Client: The target is a lipase/acylhydrolase family protein from the PVC group, with this sequence: MKHLLPLLLACLSSAQVAAADPEPSPAAFAPKVRILFQGDSITDMARGRGTDPNHVLGHSYVFLIAAKYGAAFPELDLDFVNRGVGGSTVLDLEKRWQKDALDLKPDLLSILIGVNDNKSGSIAQYEKTYDKLVTDAKAANPKLKLVLGEPFGLPVGPRKESWAEWNDGLTKRREVVVKLAKAHGAALVKYQRAFDEAAKRAPAEYWIWDGVHPTYRGHQVMADEWVRTVREFWPAPKK

The starting minibinder is: DDLDEDEVEAQENYLEELLESAFWFAKKEKNPFKAESILDFIAELIEQLGKLNPELAEEFEKAYKEVVKKLKR

A model of the two together, with the target as the first chain:
């Protein structure tokens, strides 16, 4: 076209886009803080159970968060630990809570659980057991920082079948998580809202493979929302 | 070797869920290269499940053979 000025302005705008300054670390982080992730298959994501340091975080939002903060703040030497186990309900977490949460002595505990509870069991039992897990963790460390994530889904693949009923159960469990986050002073990661927003940019299956398990792109959506949540709930101190 | 005893039942449920999802996609996939990839994934999941629950894995093995048979015609 004969109008070079818009192209020149676009080029100048691109050239003037500054690289973002490194964001300071959240106030939740300090040297050698242990950040423990607990949950089910969405957290597990084929994490190694042995001592191989290259695989212990899995191919998950946990890995993406750990990579981001580990690269950004090497001076903090943050200790990211993943103890997600595929298929877990809150009752499964309870069975291993001592060895896989309390004994690990986390400074920050991030929990994402509920999608497997949605296959059976009552909302009341989910709330009671989840509340006990959090209460016990706080009793073991009164300074514990807590991050609770919403269980989530999208109507993809098998979940399209009977989606209304499935989503009703997830919604009720999200309401429990909101309630517990408020009761325990925990940060709340609104994963469902994050996926609803992502689905405006691409079809739902781009983000969540079978309506339950995110794709690697969906794991990035989760990591970004977790990072935003923690930064907002524990804002960085001034340098 | 990778699982503690208290993780086995949850992991069996997880593998079953993945298998059900993978079979759902395999039955609907029209692209033969993608269908073959999904079938390979199913076979890997069945192998893993067999280490934990051989009887359930055999049930999925039978279903796997039926899908392969239909694709070969």
């Amino acid at each position: 076209m004969k109008h070079l000025l818009p192209l020149l302005l676009a080029c100048l705008s691109s050239a003037q886009v500054a690289a973002a300054d490194p964001e300071p670390s959240p106030a939740a982080f300090a040297p050698k803080v242990r950040i423990l992730f607990q949950g089910d298959s969405i957290t597990d994501m084929a994490r190694g159970r042995g001592t191989d340091p290259n695989h212990v975080l899995g191919h998950s939002y946990v890995f993406l968060i750990a990579a981001k903060y580990g690269a950004a703040f090497p001076e903090l030497d943050l200790d990211f630990v993943n103890r997600g186990v595929g298929g877990s309900t809150v009752l499964d977490l309870e069975k291993r809570w001592q060895k896989d949460a309390l004994d690990l002595k986390p400074d920050l505990l991030s929990i994402l659980i509920g999608v497997n509870d949605n296959k059976s069991g009552s909302i009341a039992q989910y709330e009671k057991t989840y509340d006990k897990l959090v209460t016990d963790a706080k009793a073991a460390n009164p300074k514990l920082k807590l991050v609770l994530g919403e269980p989530f889904g999208l109507p993809v693949g098998p979940r399209k079948e009977s989606w209304a009923e499935w989503n009703d159960g997830l919604t009720k469990r999200r309401e429990v998580v909101v309630k517990l986050a408020k009761a325990h002073g925990a940060a709340l990661v609104k994963y469902q809202r994050a996926f609803d927003e992502a689905a405006k940019r691409a079809p739902a299956e781009y983000w969540i493979w079978d309506g339950v398990h995110p794709t690697y792109r969906g794991h990035q959506v989760m990591a970004d929302e977790w990072v935003r949540t923690v930064r907002e709930f524990w804002p960085a101190p001034k340098k | 070797d990778d699982l503690d005893e208290d993780e086995v039942e949850a992991q069996e449920n997880y593998l079953e869920e993945l298998l059900e999802s993978a079979f759902w996609f395999a039955k609907k996939e029209k692209n033969p290269f993608k269908a073959e990839s999904i079938l390979d994934f199913i076979a890997e999941l069945i192998e893993q499940l067999g280490k934990l629950n051989p009887e359930l894995a055999e049930e999925f093995e039978k279903a796997y053979k039926e899908v392969v048979k239909k694709l070969k015609r």

Consultant: Every structure and every verdict on binding here comes from computation, with nothing measured.

Client: What does the binder mutation F25->L do?

Consultant: It is predicted to impair binding, so the starting design remains the incumbent. F25, in the binder's first helix, lies against target G157, P158, W209 and D210. Leucine reaches only W209. Binder L18 also picks up W209, but that apparently cannot replace the broad coverage of the ring.

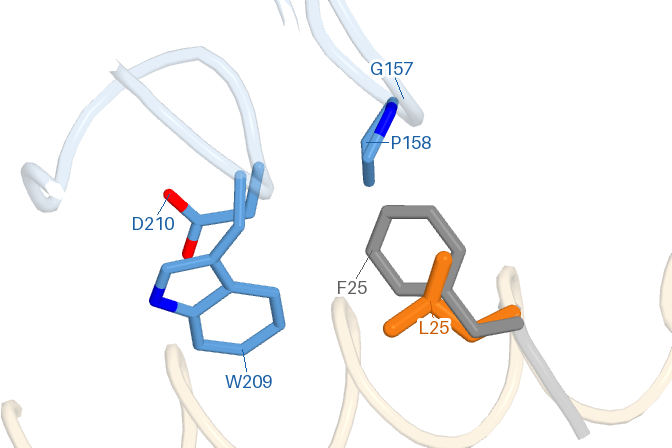
F25->L, with the old side chain in gray, the new one in orange, and target G157, P158, W209 and D210 in blue. These views use one predicted model apiece and draw its polar contacts as dashes; a bond that most other predictions lack is treated as absent in the text.

Client: How does A10->S fare?

Consultant: It is predicted to be beneficial, and this mutant becomes the incumbent. The alanine, in helix 1, rests against target G87. Serine keeps that contact and adds a hydrogen bond to the backbone of target G86, while binder E17 gains contact with target H213. Glycines leave their backbone accessible, which probably suits a small hydroxyl side chain.

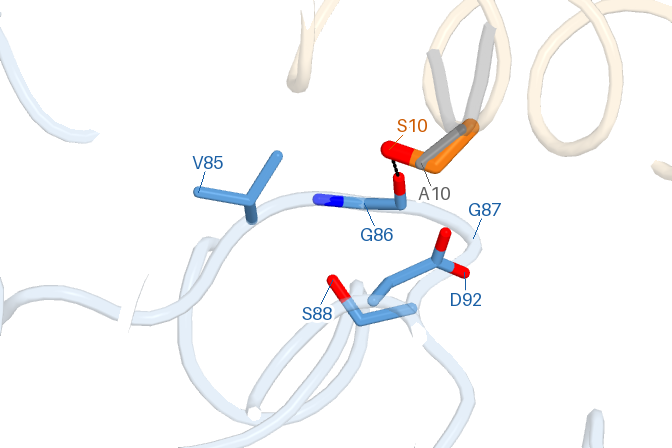
A10->S beside target V85, G86, G87, S88 and D92.

Client: What about E7->D?

Consultant: That mutation is expected to reduce affinity and is dropped. Either acid at this helix 1 position touches target V85 and sits near the like charge of target D100. The difference appears nearby, where binder Q11 loses its backbone hydrogen bond to target G86. The shorter side chain may subtly change how the helix sits.

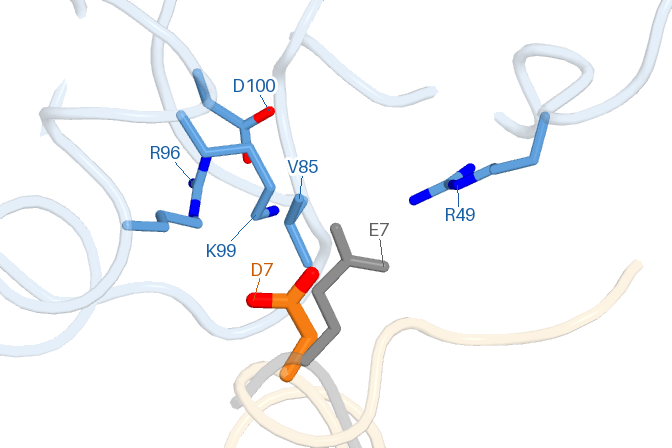
E7->D with target R49, V85, R96, K99 and D100.

Client: And Q11->L?

Consultant: It is predicted to be neutral, so glutamine stays. Leucine preserves the bond between the helix 1 backbone and that of target G86. It gives up glutamine's additional hydrogen bond to G86 for nonpolar contact with target V85 and G86, seemingly an even trade.

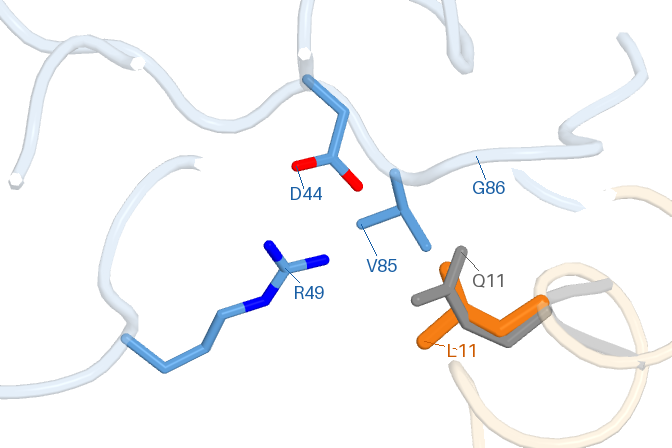
Q11->L near target D44, R49, V85 and G86.

Client: What happens with F25->V?

Consultant: The predicted effect is strongly negative, and the incumbent stands. Valine makes no lasting contact with the patch that phenylalanine covers. Binder W24 also stops resting against target E161, and binder E17 leaves target H213, although E17 gains a salt bridge to target R159 and binder L18 meets target W209. Valine is probably too short, and its branched shape is also less suited to a helix.

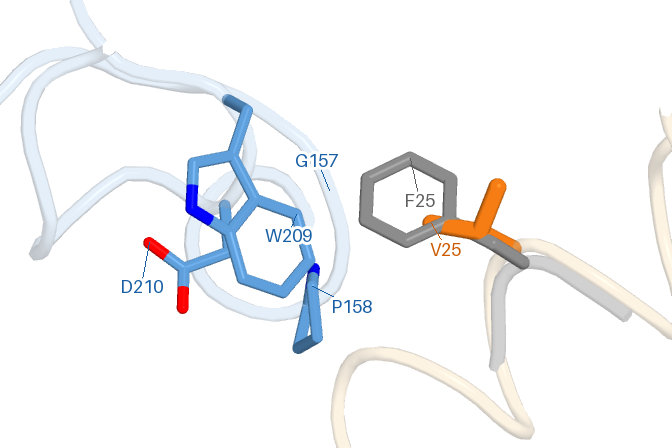
F25->V with target G157, P158, W209 and D210.

Client: How does E17->V compare?

Consultant: It is about level by the score and is not kept. E17, in helix 1, forms a salt bridge with target K119 and touches target H213. Valine retains only nonpolar contact with K119. Elsewhere, binder N13 bonds to the backbone of target G87, and binder L18 and E20 meet target W209 and P158, respectively. Binder F25 loses P158 and binder F41 loses W209, so gains and losses may cancel.

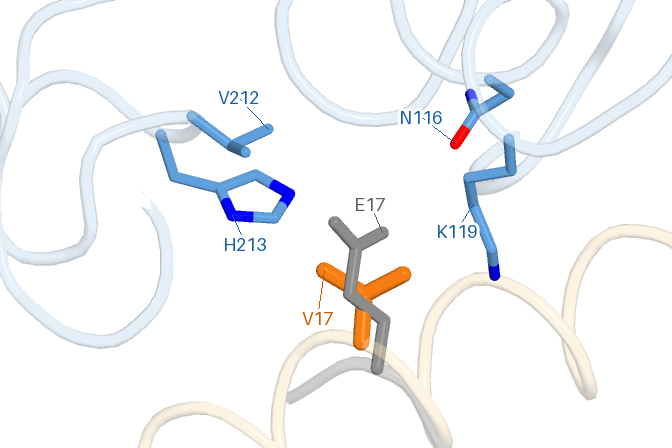
E17->V beside target N116, K119, V212 and H213.

Client: What does E17->H give?

Consultant: Affinity is expected to stay about the same, so glutamate remains. Histidine replaces the salt bridge to target K119 with a hydrogen bond and nestles against K119, V212 and H213. Binder S10 switches its hydrogen bond from target G86 to target D92, and binder L18 loses target H213. A negative charge at position 17 thus appears dispensable.

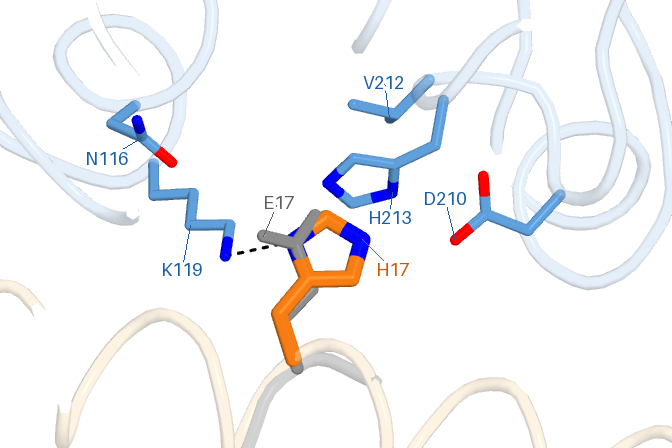
E17->H among target N116, K119, D210, V212 and H213.

Client: What is the prediction for L18->Y?

Consultant: This mutant is inferior by the score and is set aside. In the incumbent, L18 on helix 1 touches target H213. Tyrosine reaches both H213 and target W209, but binder Y14, a turn away, loses its own contact with H213. The larger ring may gain its place at its neighbor's expense.

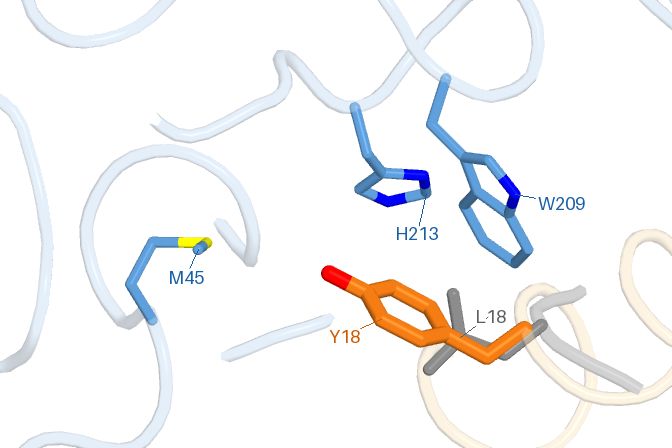
L18->Y near target M45, W209 and H213.

Client: And for F25->K?

Consultant: It is predicted to be highly deleterious, so phenylalanine stays. Lysine lies along target W209 and hydrogen bonds to its backbone, but loses target G157, P158 and D210. A flexible, charged chain seems a poor substitute for a flat ring across this surface, even with a new hydrogen bond.

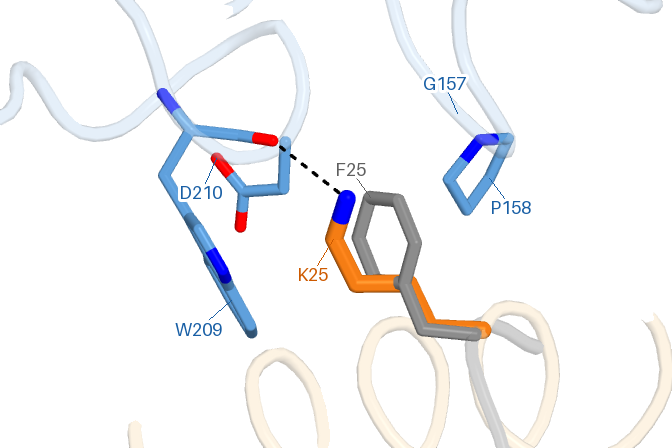
F25->K with target G157, P158, W209 and D210.

Client: Where does E17->K come out?

Consultant: It is predicted to impair binding, leaving the incumbent in place. Lysine hydrogen bonds to target N116, and binder L18 gains target W209, but the salt bridge to target K119 and the contact with target H213 disappear. Since valine and histidine lose that bridge without penalty, the likelier problem is placing a positive charge near K119.

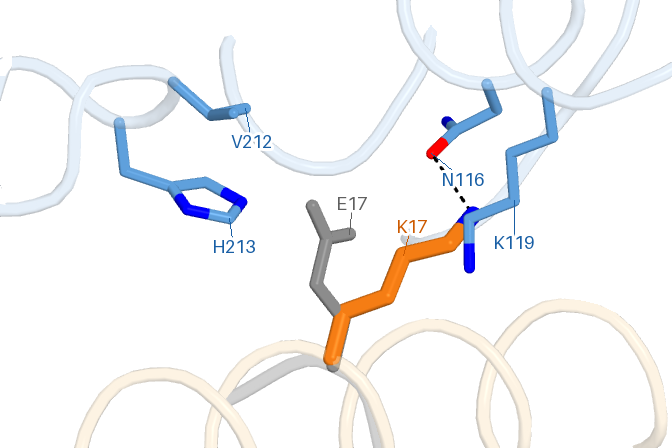
E17->K beside target N116, K119, V212 and H213.

Client: How about S10->N?

Consultant: It is expected to reduce affinity sharply, and serine is retained. Asparagine still touches target G87, but it contacts and hydrogen bonds to target D92 in place of the G86 backbone. Binder Q11 also loses its backbone bond to G86. The extra bulk plausibly holds the helix away from this target loop.

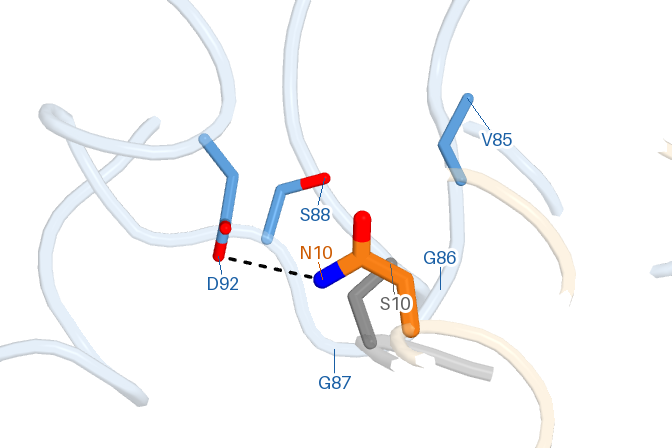
S10->N with target V85, G86, G87, S88 and D92.

Client: What does S21->D do?

Consultant: It is predicted to improve binding, and it joins S10 in the incumbent. S21, in helix 1, touches target W209 and D210 and hydrogen bonds to D210. Aspartate loses that bond but keeps both neighbors, adds target P158 and forms a salt bridge with target R159. Binder E17 also pairs with R159 while leaving target H213, and binder L18 gains W209. Engaging the arginine probably outweighs the repulsion from nearby D210.

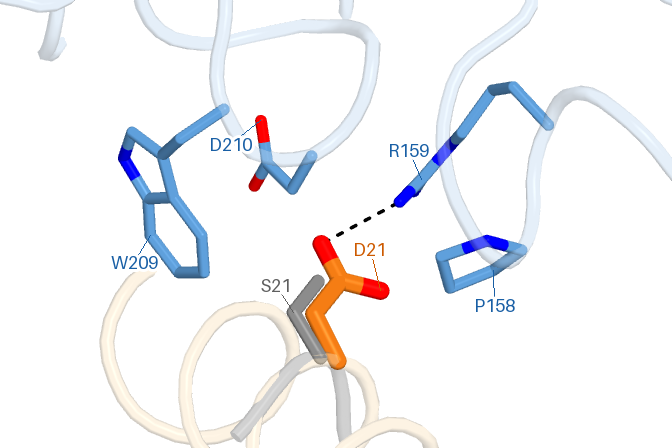
S21->D among target P158, R159, W209 and D210.

Client: What happens with Q11->M?

Consultant: The predicted effect is positive, so M11 is carried forward with S10 and D21. Methionine keeps the backbone bond to target G86 and exchanges glutamine's other hydrogen bond for close contact with target V85 and G86. Leucine makes the same contacts without a gain, so these alone do not explain the result. Methionine's flexibility may allow a better fit, though the two mutants also differ at binder position 21.

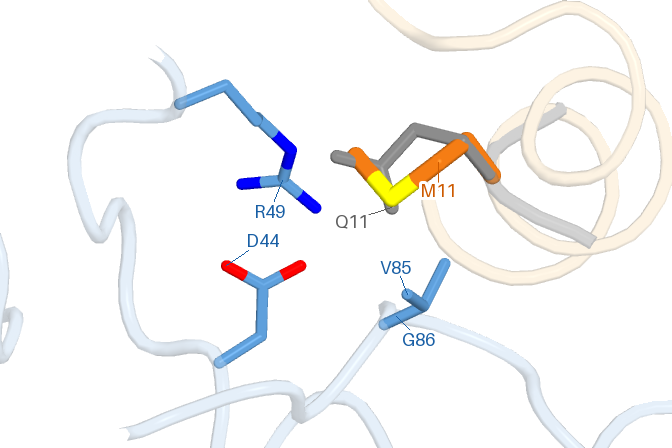
Q11->M near target D44, R49, V85 and G86.

Client: And L71->V?

Consultant: It is predicted to be neutral and is not adopted. This position is in the binder's third helix, and neither side chain has sustained contact with the target, which probably explains the indifference.

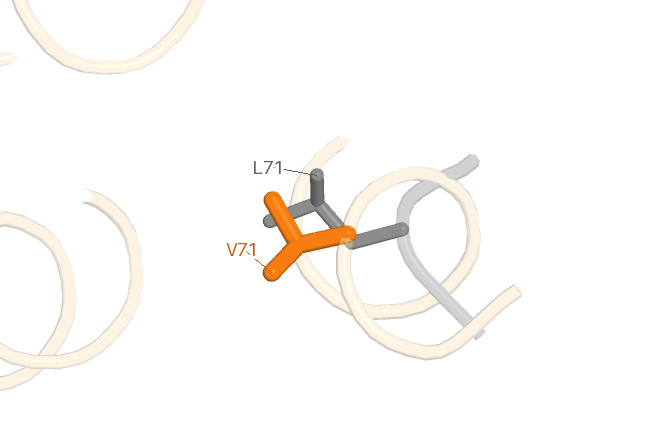
L71->V, with no target residue close enough to be drawn.

Client: How does D4->E fare?

Consultant: Predicted binding is essentially unchanged, and aspartate stays. D4, in the loop before helix 1, forms a salt bridge with target K99, whereas glutamate only grazes it. Binder D6 also pairs with K99, which may cushion the loss.

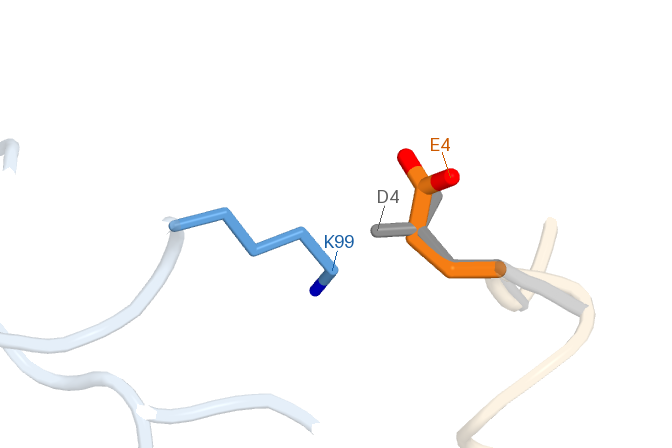
D4->E beside target K99.

Client: What about E7->P?

Consultant: That mutant is far inferior by the score and is discarded. In the incumbent, E7 forms salt bridges with target R47 and R49 and leans on target V85. Proline merely brushes target R96, and the binder shifts position. Binder D4 and D6 lose target K99, binder M11 loses V85, and binder E17 approaches the like charge of target D210. Binder N13 does gain contact and a hydrogen bond with target G87. Lost charge pairing and proline's tendency to distort helices probably both contribute.

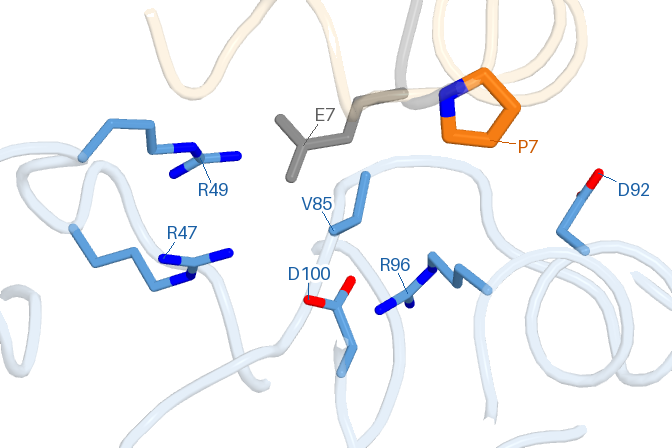
E7->P with target R47, R49, V85, D92, R96 and D100.

Client: What does K28->R give?

Consultant: It is expected to leave affinity much as it is, so lysine remains. K28, in helix 1, makes only glancing contact with target E161, while arginine forms a salt bridge with it. The new contact brings no evident gain, perhaps because water competes well for such charges.

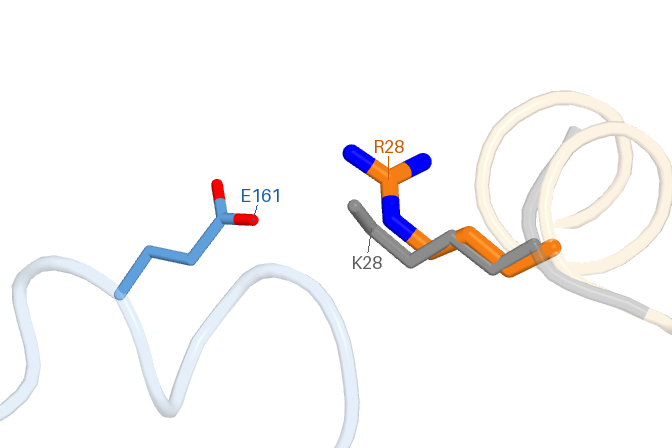
K28->R beside target E161.

Client: Which design is best overall?

Consultant: The mutant carrying A10->S/Q11->M/S21->D is predicted to bind far better than the starting design, and its interface is modelled with confidence. Its sequence is: DDLDEDEVESMENYLEELLEDAFWFAKKEKNPFKAESILDFIAELIEQLGKLNPELAEEFEKAYKEVVKKLKR

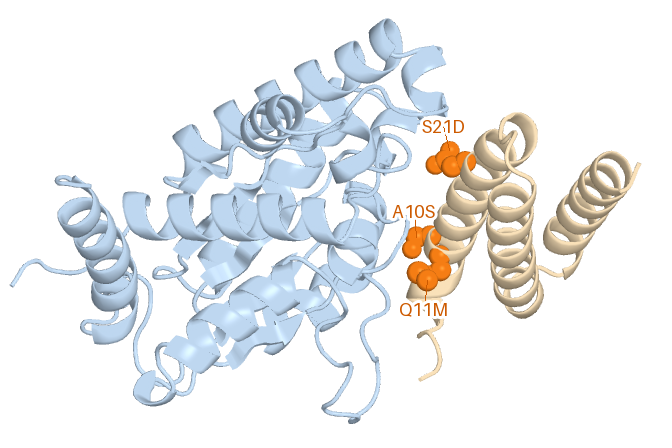
The whole final complex, with the target in pale blue, the binder in pale orange, and the side chains from A10->S/Q11->M/S21->D as orange spheres.

Client: What does this target want from a binder?

Consultant: The predictions favor a helix that presents acids, close backbone contact and aromatic rings along its length. Near its start, binder D4 and D6 pair with target K99, and binder E7 pairs with target R47 and R49. Against the target's V85 to G87 loop, they favor a small hydrogen-bonding serine at binder position 10 and a flexible, nonpolar methionine at 11, with the backbone bond to G86 intact.

Further along, they favor leucine over tyrosine at binder position 18, aspartate at 21 to engage target R159, and phenylalanine at 25 to span target G157, P158, W209 and D210. Binder Y14 covers target S41, G86 and H213, binder W24 covers target G157, P158 and E161, and binder F41 reaches W209 from helix 2, though no mutation tests these rings. Binder position 17 accepts glutamate, valine or histidine, and the conservative changes at 4, 28 and 71 make little difference.

In the binder, the predictions argue against shortening E7 or replacing it with proline, enlarging S10 to asparagine, putting lysine at 17, and trading the ring at 25 for a smaller or charged side chain.